Minibinder variants against a Streptomycetaceae DUF4288 domain-containing protein

A histidine at the end of a strand marked the binding site on the target, a DUF4288 domain-containing protein from Streptomycetaceae. All structures and binding effects described here were computed rather than measured.

Target sequence: MAAADVADEKSWYAVRCVFRWDAWEGAPYEERLTLWQAVSMDQAIARAEGEARTYARENGHRYLELAQCYHLATGGRPDDGDEVFSLLRDSSLDEEAYLDRHFDTGREHQGVTTEG

Starting minibinder, 94 residues: MSFYEPEVSNEELVEILKEAGIKKYALAVVIIEDGEAYVEVYESDSASELRSLGEEILLEYARKGIYAEAYVYDENKKLWATAQLSLSLYKQLQ

Structure prediction before any mutation:
């Protein structure tokens, strides 16, 4: 009886999963971020990958079997202004080059034609 | 901290795992302290154990004001999962 009162503490996690859409022109990659309430990163990843596999199967996409998990700071369900993703990168690039390299500014190649 | 803080590449982490003779699932924890990167490695038959251990280690370092990241590899040295604390959580725990 006593041990049953020790509640598992739950936290919020964001999990980014990566997919390839092989059947679409250009076979583009998709990075998809989902939110999970879980007792651990292990549980969050397991649940996110379960959803990722279902999502991929239902849509004919391929999950690339890489999950990136972010333990969020929020104590409750994420709300306005809560951080759901953060990343630090070491880089010697100046600001403009950094943004070009790492953020979609509309200058990335869109699909490679089979004729080109 | 004003030391050079180089990016630790996946290739470097895999080489470290190979040099350590790890043949099972592996956890590599990259720690940045005083401008230098250190790598701690752990091995287990259980991927779940390593994911739980990685989270515990990240939290412990964060409470000391030390930034760390966790990388989990399968038996073939393929990167399988990464784990981080959000920056807000990292700051809260200090």
């Amino acid at each position: 009886m006593a041990a049953a009162d020790v509640a598992d503490e739950k936290s919020w996690y964001a999990v980014r999963c990566v997919f390839r859409w092989d059947a679409w022109e250009g076979a583009p990659y998709e990075e998809r971020l989902t939110l999970w309430q879980a007792v651990s990163m292990d549980q969050a990843i397991a649940r996110a990958e379960g959803e990722a596999r279902t999502y991929a199967r239902e849509n004919g996409h391929r999950y690339l079997e890489l999950a990136q998990c972010y333990h969020l700071a929020t104590g409750g369900r994420p709300d306005d202004g809560d951080e759901v993703f953060s990343l630090l990168r070491d880089s010697s690039l100046d600001e403009e080059a950094y943004l070009d390299r790492h953020f979609d500014t509309g200058r990335e190649h869109q699909g490679v034609t089979t004729e080109g | 901290m004003s030391f050079y803080e180089p990016e630790v590449s996946n290739e470097e982490l895999v080489e470290i795992l190979k040099e350590a003779g790890i043949k099972k699932y592996a956890l590599a924890v990259v720690i940045i302290e005083d401008g230098e990167a250190y790598v701690e490695v752990y091995e287990s038959d259980s991927a779940s154990e390593l994911r739980s251990l990685g989270e515990e280690i990240l939290l412990e370092y964060a409470r000391k004001g030390i930034y760390a990241e966790a990388y989990v590899y399968d038996e073939n040295k393929k990167l399988w999962a990464t784990a981080q604390l959000s920056l807000s959580l990292y700051k809260q725990l200090q």

In the starting model, binder Thr82, Gln84 and Ser86 paired backbone to backbone with the target strand from Ala67 to that histidine, His71. From the binder's second helix, Glu55 hydrogen-bonded to target Tyr13, His71 and the Met41 backbone, while Arg51 formed a salt bridge with target Asp42. The binder's third helix lay against the target loops beyond the strand. Each mutant was made from, and compared with, the best design so far.

With Leu59Met/Leu85Phe in place, the binder was predicted to fall far short of the starting design. Binder Leu85 had rested against target His71, and Leu59 had grazed the same ring. The mutant could not be placed reliably on the target. Crowding around the histidine was a possible cause, though neither edit was tested alone.

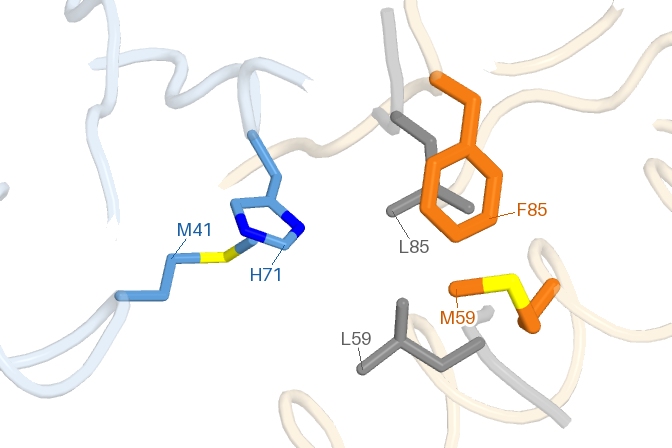
Leu85Phe and Leu59Met near target Met41 and His71, with old side chains gray, new ones orange and target residues blue. The close-ups each come from a single predicted structure, whose polar contacts are dashed; some don't hold up in repeat predictions, and the text doesn't count them.

Gln84Met came next, and the prediction was essentially no change in binding. Methionine kept the backbone hydrogen bonds to target Cys69 and His71 and lay against Tyr70, as glutamine had. Strand pairing uses main-chain atoms, which probably explained the tolerance. The starting design stayed.

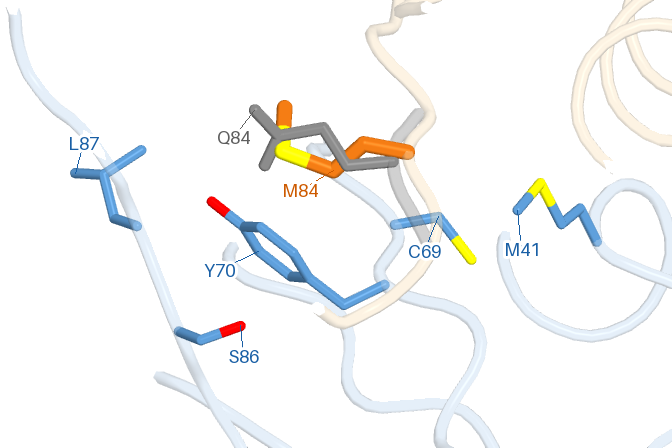
Gln84Met with target Met41, Cys69 and Tyr70.

In the presence of Glu55Phe/Ala81Phe/Ser88Arg, predicted binding appeared greatly diminished. No dependable complex emerged. Phenylalanine could not have supplied the side-chain hydrogen bonds of binder Glu55, and a ring replacing Ala81 may have crowded target Leu66 and Ala67. Binder Ser88 had also hydrogen-bonded to target Glu83, so any of the edits could have contributed.

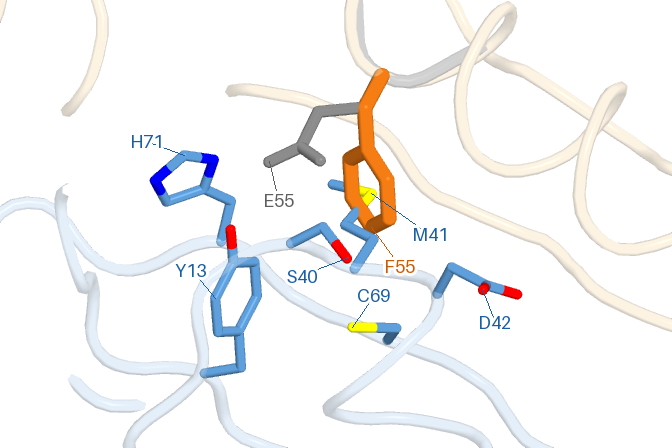
Glu55Phe, with the mutant laid onto the earlier pose, among target Tyr13, Met41 and His71.

Ala81Ser/Ala83Leu/Leu89Phe was evaluated for its effect on binding, and the computed verdict was favorable. Binder Ser81 only skimmed the target, Leu83 offered a larger hydrophobic side chain to target Met41, and Phe89 lay against target His71 and Ala73 but left Leu72. Elsewhere, binder Trp80 gained backbone pairing with target Ala67 and binder Leu59 settled against His71, while binder Ser86 lost its side-chain hydrogen bonds. Better burial of Met41 was a plausible reason, but the credit could not be divided. This mutant became the best design so far.

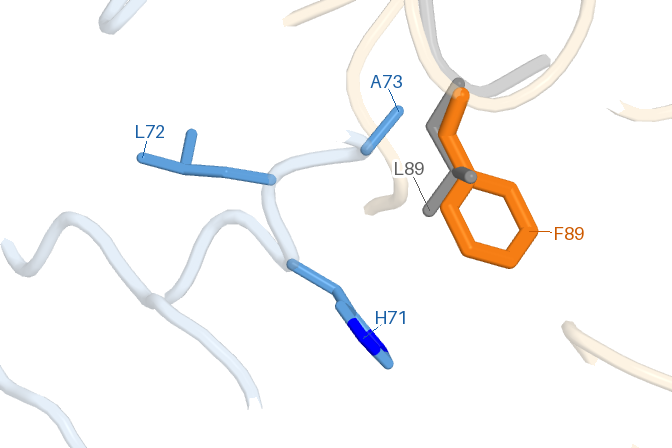
Leu89Phe with target His71, Leu72 and Ala73.

The modeled complex suggested that Glu5Gln did not change binding. This binder loop residue had only brushed target Leu88, Arg89 and Asp90, and glutamine brushed Asp90 alone. Removing a negative charge near an aspartate can relieve repulsion, but the contact was probably too marginal to matter. The edit was not kept.

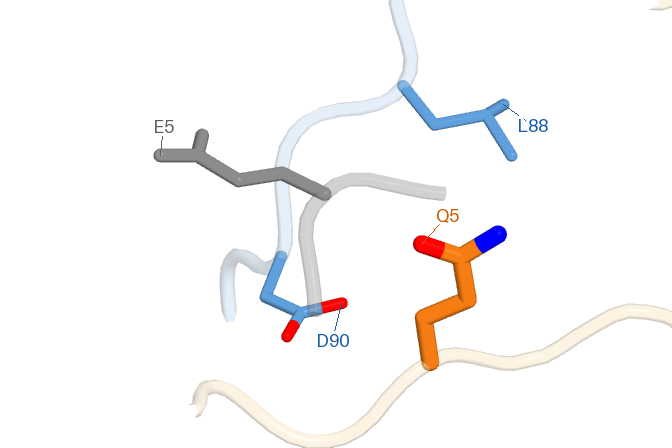
Glu5Gln near target Leu88 and Asp90, with the old binder laid onto the new pose.

With Leu59Val in place, the binder matched the best design so far in predicted binding. Leucine in the second helix had reached target His71, whereas the shorter valine made no lasting contact. That packing therefore seemed dispensable, although leucine was retained.

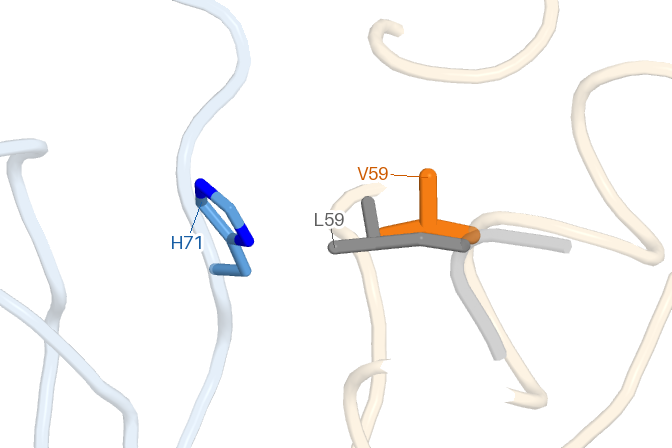
Leu59Val with target His71.

For Tyr4Ile, the prediction was no real effect on binding. The tyrosine, in the binder's opening loop, had made only glancing contact with target Asp90, and isoleucine made none that persisted. There was apparently little to lose, and tyrosine stayed.

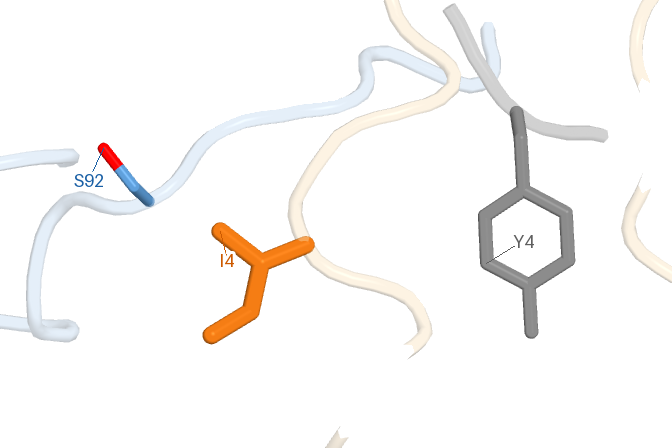
Tyr4Ile near target Ser92, with the old binder laid onto the new pose.

In the presence of Leu58His/Leu83Val, modeled binding appeared much weaker. Binder Leu83 had packed against target Met41, with Leu58 at the fringe of the same side chain, and the mutant had no trustworthy placement. A polar histidine and a shorter, branched valine may have suited the methionine poorly. Since alanine had earlier supported a complex at position 83, lost size alone seemed an unlikely explanation.

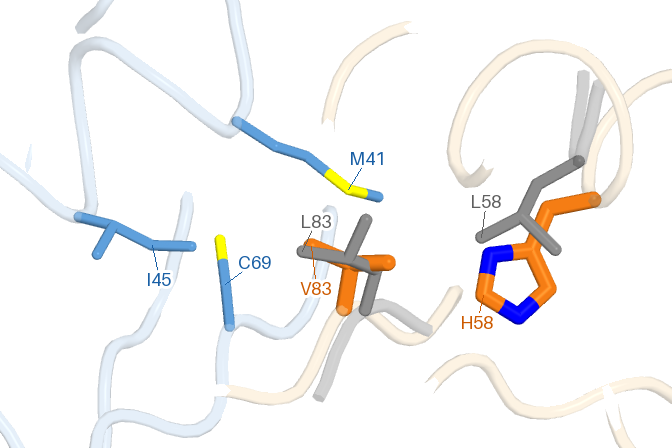
Leu83Val and Leu58His with target Met41, Ile45 and Cys69.

Glu55Met/Ser81Trp/Thr82Leu was assessed, and its predicted effect on binding was strongly unfavorable. The model settled on no convincing arrangement. Methionine removed the binder carboxylate that had engaged target Tyr13, His71 and the Met41 backbone, and tryptophan added bulk where serine had skimmed target Ile45, Leu66 and Ala67. Binder Thr82 had paired with the target strand through its backbone, which leucine could in principle still do.

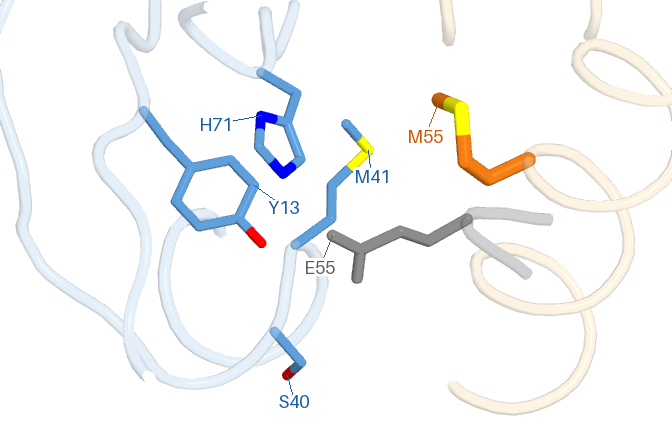
Glu55Met with target Tyr13, Ser40, Met41 and His71.

The modeled complex suggested that Trp80Lys tightened binding. Lysine, on the binder's pairing strand, kept the backbone bond to target Ala67 and added a salt bridge to target Glu65, although some contacts with target His71, Leu72 and Glu83 lapsed elsewhere. The gain could have come from the charge pair or from shedding a large ring that made no steady contact of its own. The edit was carried forward.

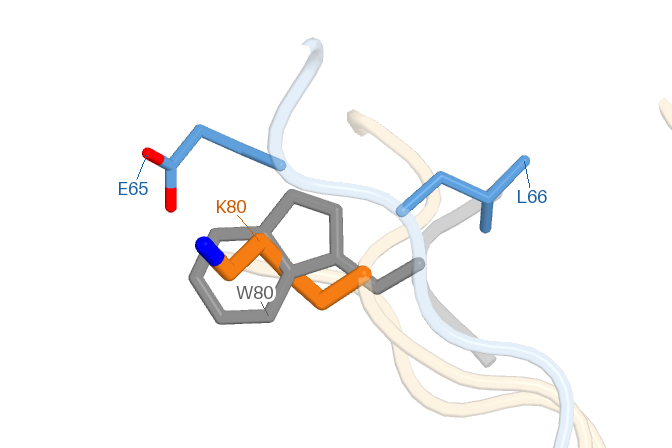
Trp80Lys with target Glu65 and Leu66.

With Gln84Val in place, the binder was predicted to perform about as well as the best design so far. Valine, a residue well suited to strands, preserved the pairing with target Cys69 and His71 and the packing against Tyr70. Binder Ser86 regained its hydrogen bond to target Glu83 without evident benefit. Glutamine stayed.

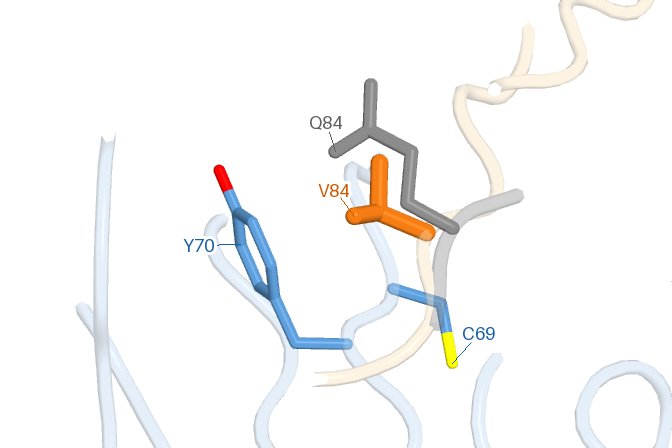
Gln84Val with target Cys69 and Tyr70.

Gln92Asn was examined, and predicted binding stayed about level. Glutamine in the binder's third helix had leaned on target Ala73, and asparagine, a methylene shorter, lost that contact. Binder Ser86 meanwhile picked up contacts with target Leu72 and Glu83, so the loss was probably minor or offset. The edit was set aside.

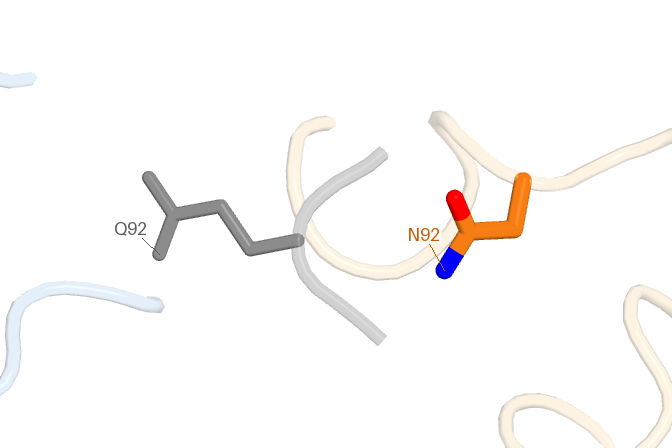
Gln92Asn, with the old binder laid onto the new pose and no target residue close enough to draw.

In the presence of Lys80Ile/Phe89Lys, computed binding appeared enhanced. Binder Ile80 gave up the salt bridge to target Glu65 but kept the backbone bond to Ala67, so the charge pair was evidently not required. Binder Lys89 lay along target His71, Leu72 and Ala73, recovering the Leu72 contact that phenylalanine had lacked. Binder Gln84 gained a hydrogen bond to target Tyr70, and binder Ser86 regained contacts with the His71 backbone and Leu72. A flexible chain at position 89 may have let this end seat better, but neither edit was isolated. Both were carried forward.

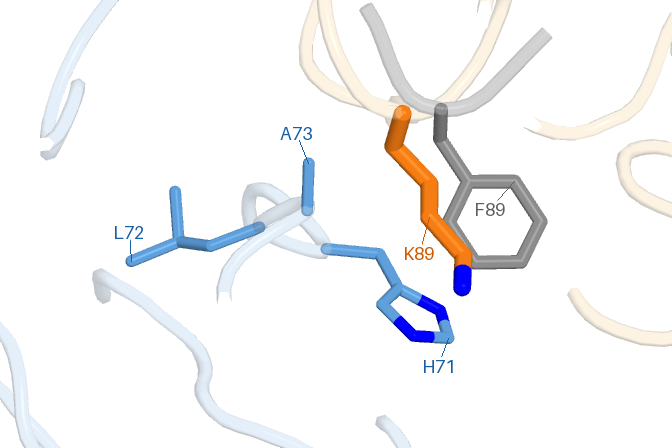
Phe89Lys with target His71, Leu72 and Ala73.

Leu79Phe/Ser86Thr/Gln92Ile was evaluated, and the prediction for binding was strongly unfavorable. Binder Phe79 still met target Leu66, and Thr86 kept the serine's contacts while adding a hydrogen bond to target Glu83. Binder Ile92 still touched target Ala73 but lost the hydrogen bond to its backbone, and the bond from binder Gln84 to target Tyr70 also disappeared. These modest changes did not explain so large a drop.

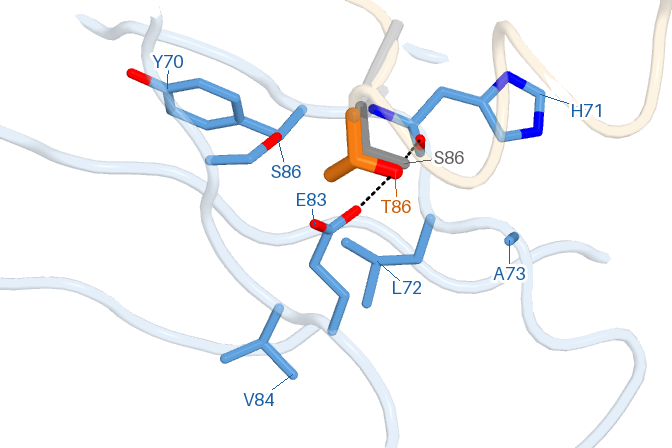
Ser86Thr with target His71, Leu72, Ala73 and Glu83.

According to the model, Phe3Trp left binding about where it was. Neither aromatic side chain made sustained contact with the target from the binder's opening loop, so the larger ring presumably had nothing to bury against. Phenylalanine stayed.

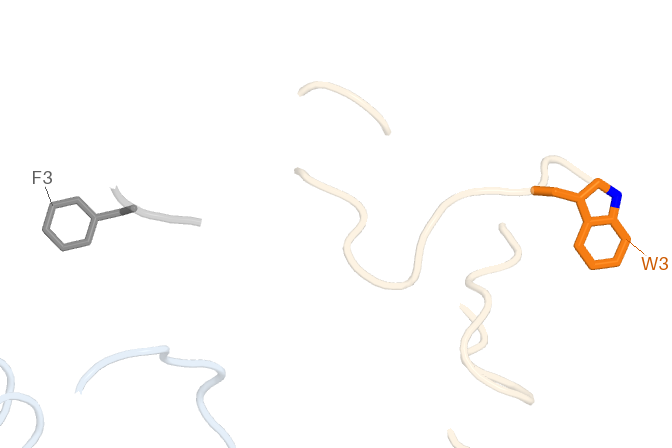
Phe3Trp, with the old binder laid onto the new pose and no target residue near enough to show.

With Phe3Ile/Ile80Leu in place, the binder was computed to match the best design so far. Binder position 3 again had no lasting contact, and Leu80 made the same backbone bond to target Ala67 as isoleucine. Side-chain branching seemed to matter little there, and neither edit was kept.

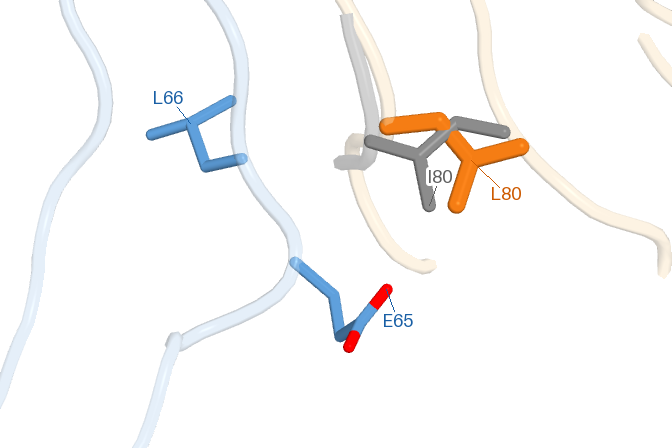
Ile80Leu with target Glu65 and Leu66.

For Phe3Tyr/Ser86Glu, the prediction was reduced binding. Binder Tyr3 did not engage the target. Binder Glu86 kept the pairing with target His71 and reached the Ala73 backbone, but brought a negative charge close to target Glu83. The hydrogen bonds from binder Glu55 to His71 and binder Ser88 to Glu83 were lost, as was the packing of binder Lys89 against target Leu72. Since other edits at position 3 had been neutral, repulsion at position 86 was the likelier cause.

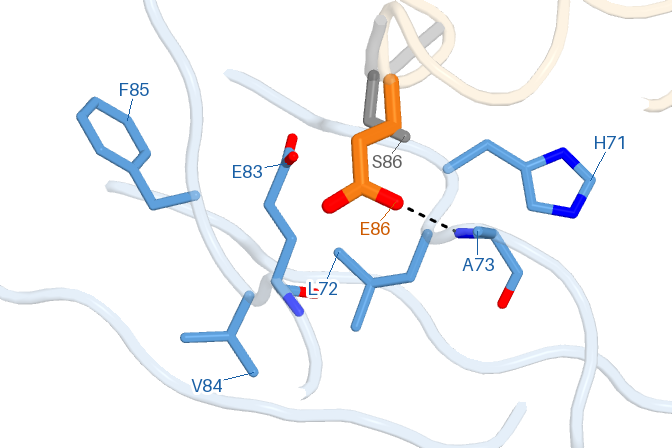
Ser86Glu with target His71, Leu72, Ala73 and Glu83.

In the presence of Thr82Leu, predicted binding appeared unaffected. Leucine maintained the pairing with target Ala67 and Cys69 and the contact with Gln68, and also reached Leu66. Binder Gln84 gained a hydrogen bond to target Gln68. The edit was not kept, but its tolerance suggested that the earlier drop with Glu55Met/Ser81Trp/Thr82Leu arose from position 55 or 81.

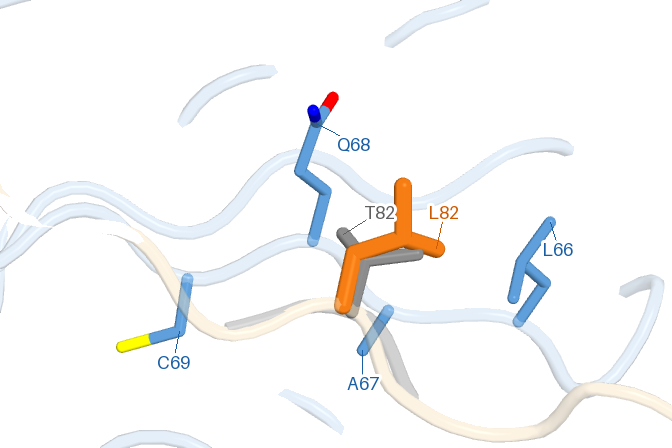
Thr82Leu with target Leu66, Ala67, Gln68 and Cys69.

Pro6Leu/Arg51Glu/Glu55Lys was assessed, and the computed effect on binding was highly unfavorable. No credible bound arrangement was found. Binder Pro6 had hardly touched target Asp90, making the charge reversals the stronger suspects. Binder Glu51 would have faced target Asp42 with a like charge, and the amine of Lys55 could not have accepted hydrogen bonds as the glutamate had.

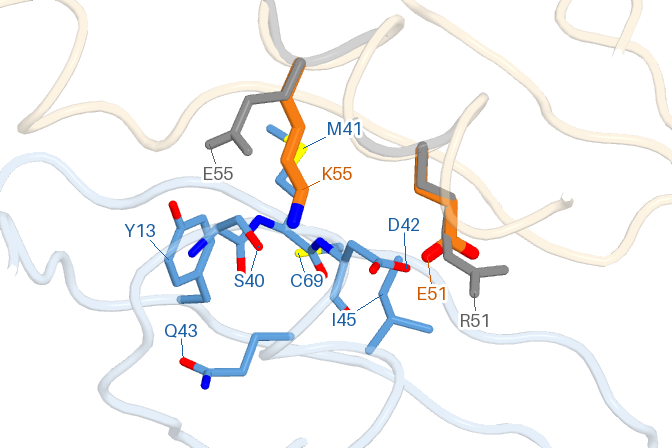
Glu55Lys and Arg51Glu, with the mutant laid onto the earlier pose, near target Tyr13, Met41, Asp42 and Ile45.

The best design overall was Trp80Ile/Ala81Ser/Ala83Leu/Leu89Lys relative to the start. It was predicted to bind far better than the starting design, and its interface was modeled with confidence.

Final sequence: MSFYEPEVSNEELVEILKEAGIKKYALAVVIIEDGEAYVEVYESDSASELRSLGEEILLEYARKGIYAEAYVYDENKKLISTLQLSLSKYKQLQ

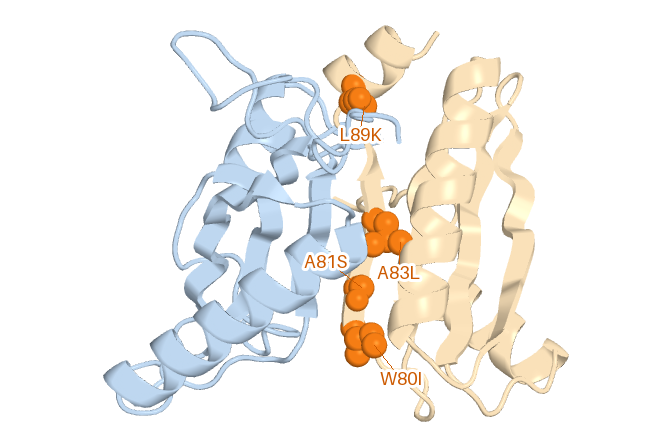
The whole final complex, with the target pale blue, the binder pale orange and side chains that differ from the start as orange spheres.

The predictions favored a binder whose residues 80 to 86 paired through their backbone with target Ala67 to His71. Side chains along that stretch had some freedom: isoleucine or leucine at 80, threonine or leucine at 82, and glutamine, methionine or valine at 84. In the preferred design, binder leucines at 79, 83, 85 and 87 covered target Leu66, Met41, His71 and Leu88, respectively, and a flexible lysine at 89 lay along target His71 to Ala73. Polar support came from binder Glu55 facing target Tyr13 and His71, binder Ser48 and Arg51 facing target Asp42, and small serines at binder positions 86 and 88.

The predictions disfavored mutants that replaced binder Glu55, reversed the charge at 51, put large rings at 81 or 85, combined histidine at 58 with valine at 83, or brought an acid near target Glu83. Leu79Phe/Ser86Thr/Gln92Ile also fared badly. All of these warnings came from combined edits, so they applied most firmly to the combinations tried. Edits at binder positions 3 to 5 offered no predicted gain.